Designing a minibinder for a DUF190 domain-containing protein

How can a small protein grip a surface that mixes exposed strand backbone, greasy side chains and charges of both signs? The backbone needs hydrogen-bond partners, the hydrophobic groups need cover, and the charges are costly to bury unpaired. This site on a DUF190 domain-containing protein from Alphaproteobacteria poses all three problems.

Target sequence: MQIPGQAVLLRIYTDENALSGAESLISVIVKRARAARLAGATVLRGRMGFGESARLHEVRPFDLSDNLPVVVEIVDEEFRLRSFLATLADLTDIGLVTFEKVEVLRYGGHRAEPRT

Starting binder, 70 residues: SRVIKYVDDPDATEADLVAIFRDVVRMLRADGETNTTISVRVMDGDLRTGVLEGDIDGPPRLLTNVPVNS

Modelled complex:
């Protein structure tokens, strides 16, 4: 199914080293998103210290093993993302969760030039 | 507002993504858009592996993607 032109960006904030049992919390979230057949997930590492860990480090180039904030971003229809969030209720270490309305442009296989 | 452009080319270079970003800026400006953040995202199957992001009036930045280990 093609991602609609108007969609929602779900952001799930956590820490890079957060776990669910023996598995990375990020991996669990991404695997569940794939199992729910969401359009896809992107995991981004933050460069400025912020989040539930509350440890603001002076970020040095060689000290990247700290528990830095990360964001799992998933784009899909709002109802699918709200249903997906309900499936994560057993995960207690998830931090901030936000929605943002977005417009999606897709290159290849269709017109990629939006209009006003 | 936020516009997301997916690029279905896993071999796209940073220069390719910058060019695509600039094309999206031109299209949005032609449509009269302002105050818009543009995110160009590379697809590799159903995995999104690269993100170039910036405001319509500013330079784009390549964001670091965190690998997911299973």

All structures and binding effects here are model predictions, so experiments might show something different. Target residues are always identified as such, and all others belong to the binder.

Initially, the binder's first strand pairs with the backbone of target E103, L105 and Y107, while V66 hydrogen-bonds to target V43. Each variant is built on the running best and compared with it.

1. Problem: Is the I4Y, Y6W variant predicted to be the better binder? Solution: No, it ranks worse. In the first strand, I4 rests on target V102, and Y6 on target I3 and V104. Larger rings may strain this strand pairing, but their placement is uncertain and neither mutation can be blamed alone.

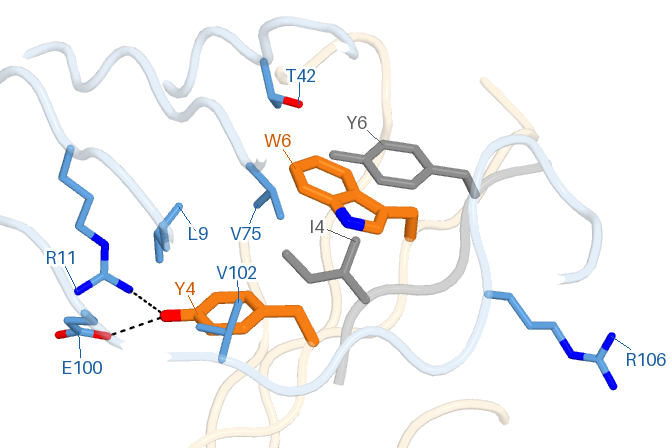
I4Y and Y6W, with old side chains gray, new ones orange, and target residues, including V75 and V102, blue. Throughout, dashed lines are the polar contacts of just the one model drawn; the discussion ignores those that don't recur across predictions.

2. Problem: How does binding shift, if at all, with K5D and D46L? Solution: Predicted binding shifts downward. First-strand K5 lies against target L105 and Y107, while loop residue D46 has no steady partner. The variant cannot be placed reliably, though a short aspartate might lose the packing that lysine's long chain supplies.

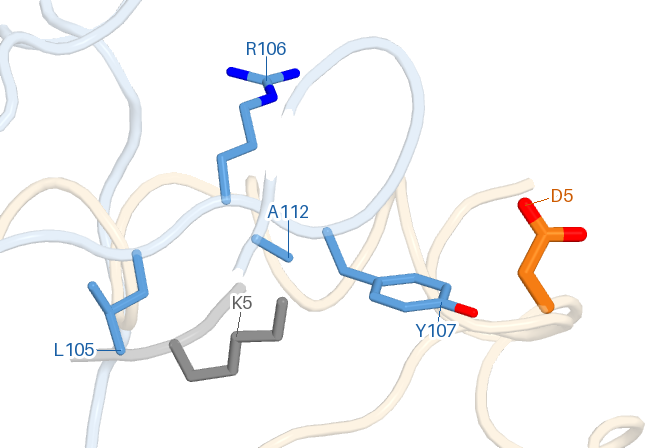
K5D laid onto the earlier design's pose, near target L105 and Y107.

3. Problem: Does the D46G, R48A variant at least match the running best? Solution: Yes, it is predicted to surpass it, and both mutations carry forward. Third-strand R48 only grazes target A41 and T42. Now G46 and A48 both form backbone hydrogen bonds with target A41, and A48 packs against target T42. R41 also gains a hydrogen bond to target T42, while V68 leaves target S27. Smaller side chains plausibly let the backbones meet.

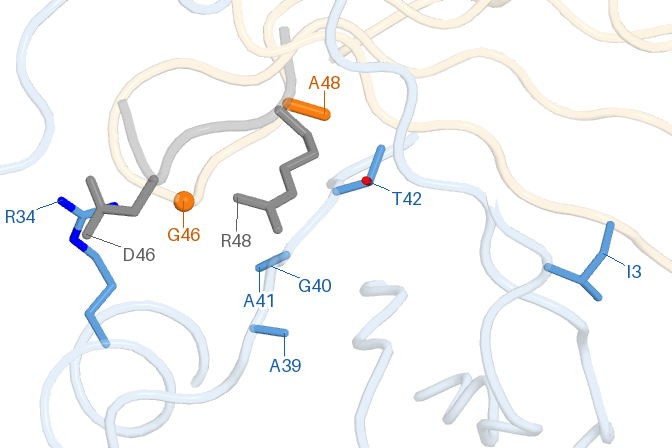
D46G and R48A beside target A41 and T42.

4. Problem: Would V3N with D8Q disrupt binding? Solution: Yes, severely, in the prediction. First-strand V3 covers target L105, whereas loop residue D8 merely brushes target H110. Polar asparagine may suit the leucine poorly, but with paired mutations and no dependable structure, the cause stays open.

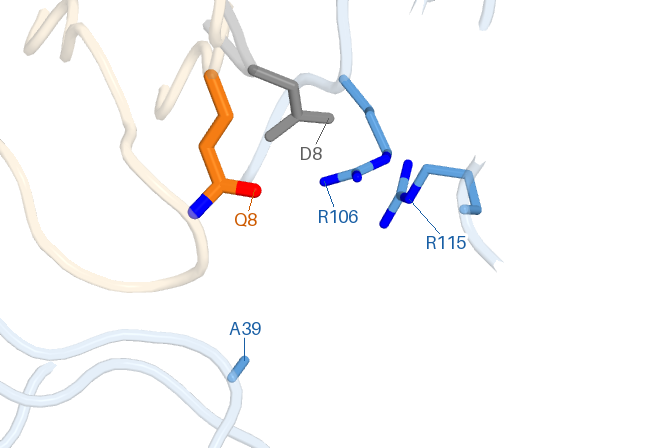
D8Q laid onto the earlier design's pose, with target R106 and R115.

5. Problem: Is the D8E, R61I variant expected to bind better? Solution: No, far worse. Both positions lie in loops, where D8 hardly reaches target H110 and R61 has no lasting target contact. The variant's binding geometry is unresolved, and the contacts do not explain the loss.

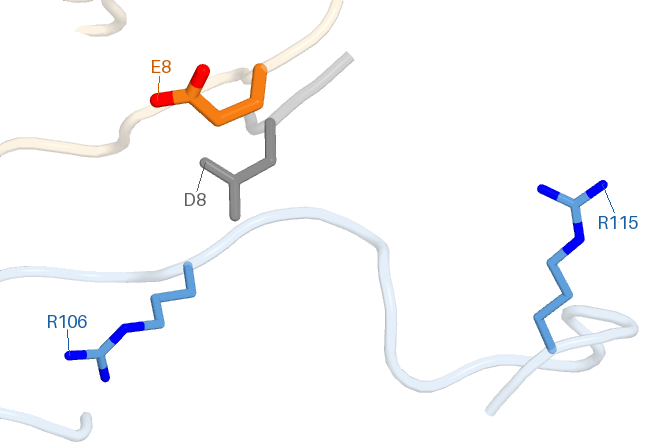
D8E with target R106 and R115.

6. Problem: Which way, if any, does R41N move binding? Solution: Sharply downward, the model predicts. From the second strand, R41 forms a salt bridge with target E73 and a hydrogen bond with target T42. No reliable pose emerges, and asparagine probably lacks the reach, as well as the charge, to replace arginine.

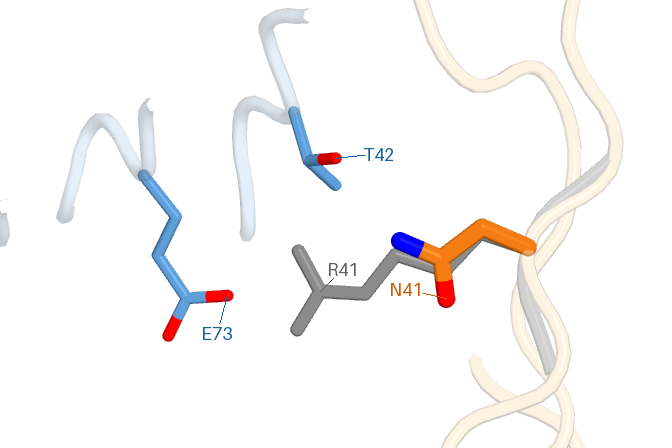
R41N laid onto the earlier design's pose, near target T42 and E73.

7. Problem: With the running best as the bar, does I4W clear it? Solution: No, predicted binding falls far short. I4 touches target V102 while its backbone pairs with target E103 and L105. Tryptophan cannot be positioned with confidence, but this single mutation suggests that the spot is sensitive to side-chain shape.

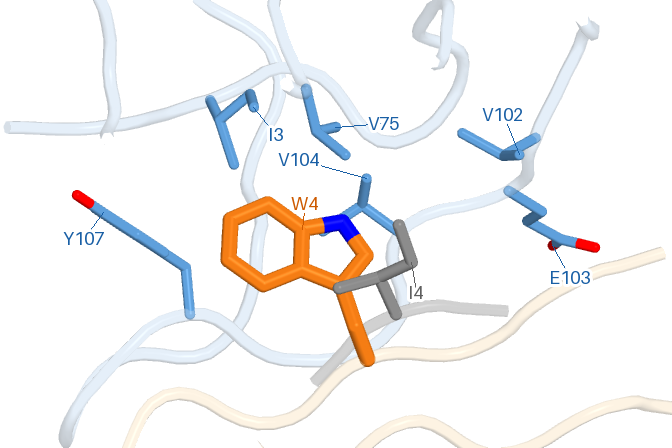
I4W among target V102, E103 and V104.

8. Problem: Would T64D disrupt binding? Solution: No, it enhances predicted binding and is kept. Loop residue T64 already shares a backbone hydrogen bond with target R45. Aspartate retains that bond and adds packing and a salt bridge to the same arginine, a likely source of the gain. Elsewhere, target R47 loses both a salt bridge with E53 and a like-charge encounter with R2, and N65 gains a hydrogen bond to target V43.

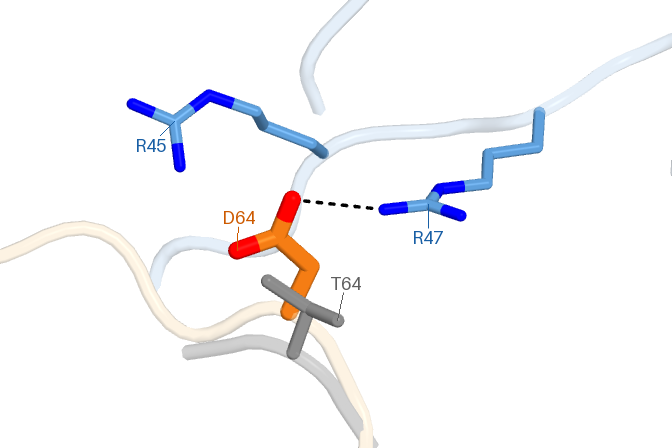
T64D with target R45 and R47.

9. Problem: Is L63F predicted to make a better binder? Solution: No, a much worse one. Loop residue L63 nestles against target L44. Phenylalanine is also hydrophobic, so the trouble may be its shape, although the model offers no trustworthy arrangement to check.

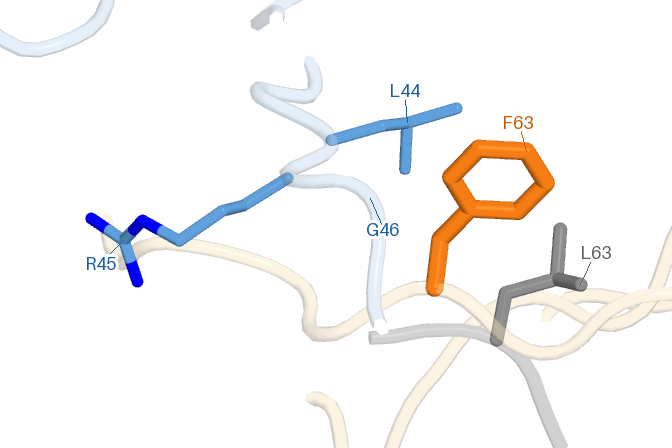
L63F near target L44 and R45.

10. Problem: How does binding respond, if at all, to R2K with I4V? Solution: It drops steeply in the prediction. First-strand R2 forms a salt bridge with target E100, and both R2 and I4 lean on target V102. These conservative mutations shorten the side chains and may loosen that fit, but the pose is uncertain and their effects cannot be separated.

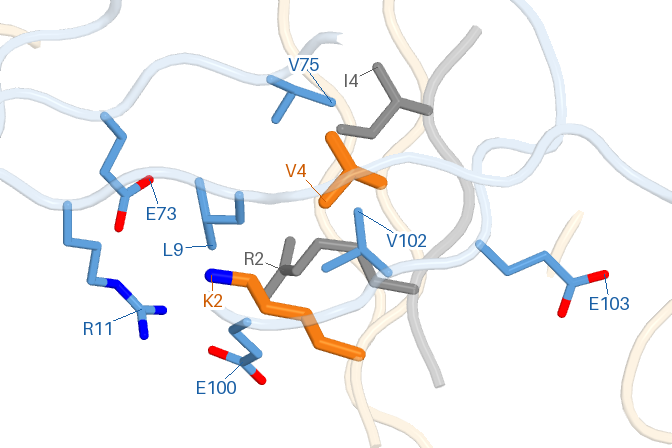
R2K and I4V with target R11, E100 and V102.

11. Problem: Is the Y6L, A48V variant at least as good as the running best? Solution: No, it is predicted to be far weaker. L6 keeps tyrosine's contact with target V104 but loses target I3. V48 keeps alanine's contacts and adds target G40, yet R41, L47 and V51 lose interactions with target T42, A41 and L44, respectively. Lost aromatic packing, crowding by valine, or both could be responsible.

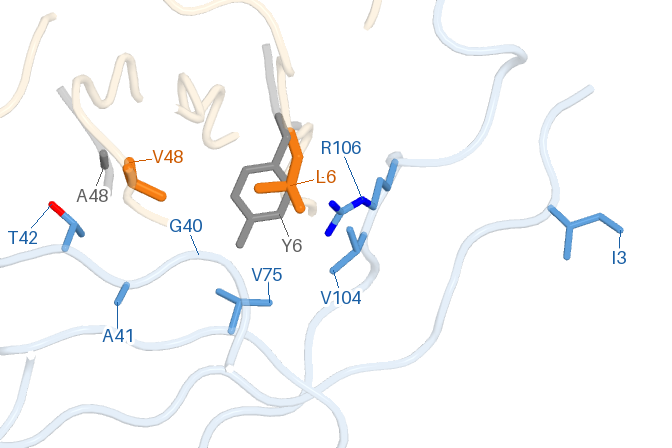
Y6L and A48V with target I3, G40, T42 and V104.

12. Problem: Would L63I disturb binding? Solution: Yes, modelled binding weakens. Isoleucine meets target L44 just as leucine does, so the contacts leave the loss unexplained. Together with L63F, this suggests a preference for leucine's particular shape.

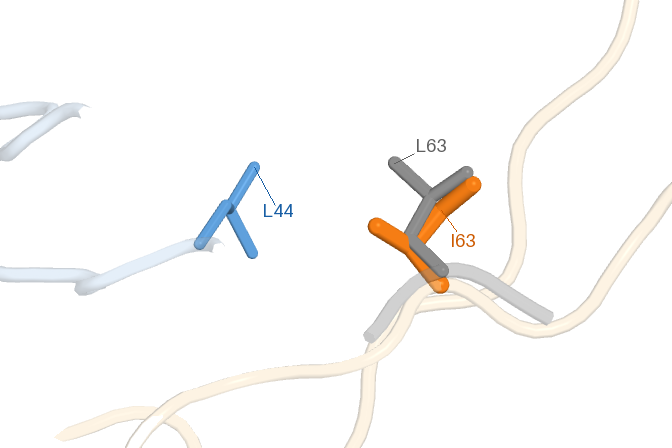
L63I beside target L44.

13. Problem: Is N65V predicted to bind better? Solution: Yes, far better, and it joins the running best. Loop residue N65 hydrogen-bonds to the backbone of target V43. Valine gives that up and only skims target V43 and L44, while R41 gains packing against target T42. These small changes hardly explain so large a gain. Perhaps valine's preference for an extended backbone steadies the neighboring D64 and V66.

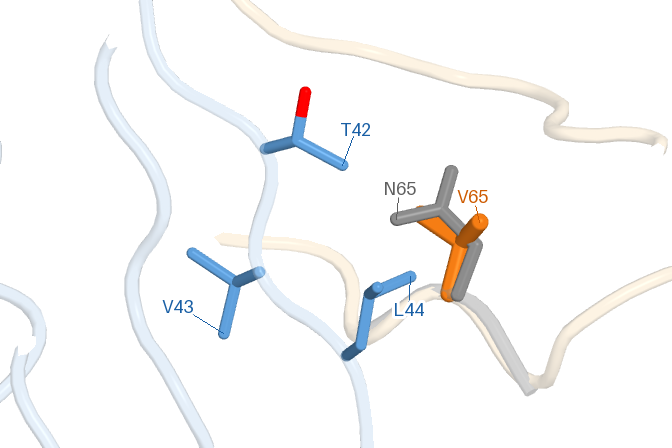
N65V near target T42, V43 and L44.

14. Problem: How does binding shift, if at all, with G46D? Solution: Predicted binding stays about level, so G46 remains. Aspartate keeps the backbone bond to target A41 and adds a salt bridge with target R34. That gain may be offset as G45 loses its hydrogen bond to target R34 and M43 leaves target G40. Glycine thus appears dispensable in this background.

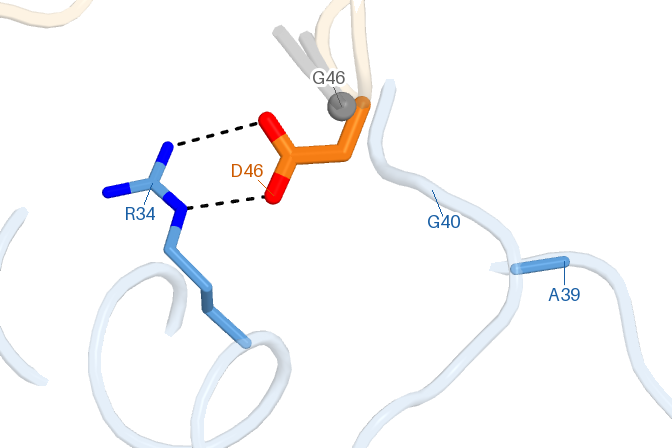
G46D with target R34 and G40.

15. Problem: Does D31R meet the standard of the running best? Solution: Yes, it roughly matches it in the prediction, but is not carried forward. Helix residue D31 has no stable target contact, whereas arginine reaches target E103. The new salt bridge may barely repay the cost of shedding water and ordering a flexible side chain.

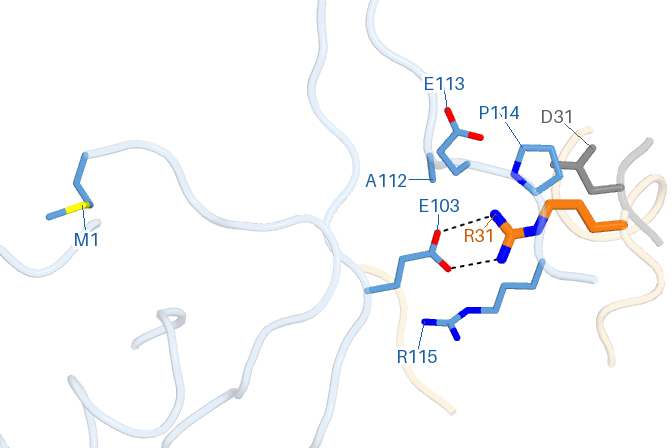
D31R with target residues including E103.

16. Problem: Would D23S disrupt binding? Solution: No, computed binding looks undisturbed, and the running best stands. Neither aspartate nor serine at this helix position engages the target steadily, which probably explains the indifference.

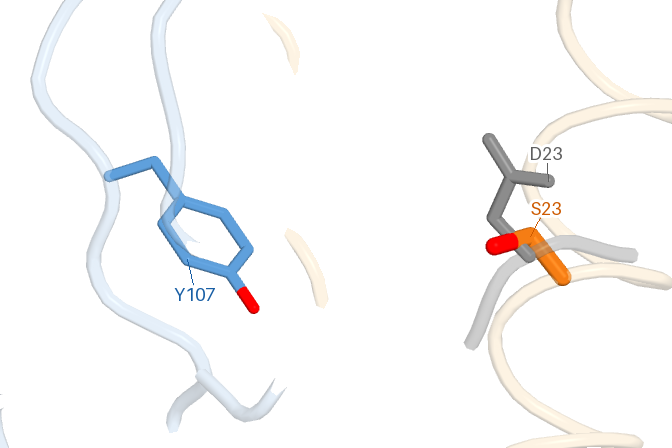
D23S with target Y107.

The best design overall carries D46G, R48A, T64D and N65V. It is predicted to bind far better than the start, through a confidently modelled interface.

Final sequence: SRVIKYVDDPDATEADLVAIFRDVVRMLRADGETNTTISVRVMDGGLATGVLEGDIDGPPRLLDVVPVNS

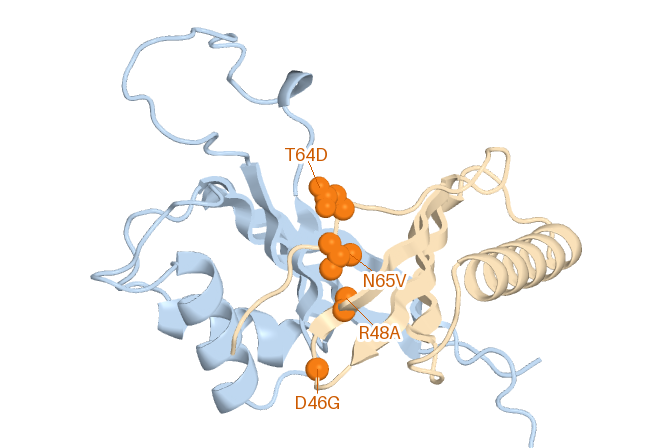
The final complex, with the target pale blue, the binder pale orange, and side chains that differ from the start as orange spheres.

The predictions favor a binder that pairs with two stretches of target backbone. Along target E103 to L105, they favor a first strand with R2 reaching target E100, aliphatic V3 and I4 covering target L105 and V102, and K5 and Y6 adding packing. Along target A41 to R45, they favor a small residue at binder position 48, glycine or aspartate at 46, leucine at 63, and valine at 65 and 66. The best-supported charge pairs are R41 with target E73 and D64 with target R45, while extra salt bridges from binder positions 31 and 46 bring no clear predicted benefit.

The predictions argue against tryptophan at binder position 4, asparagine at 41, and phenylalanine or isoleucine at 63. Changes at 2, 3, 5, 6, 8 and 61 also call for caution, although their predicted losses come only from paired mutations.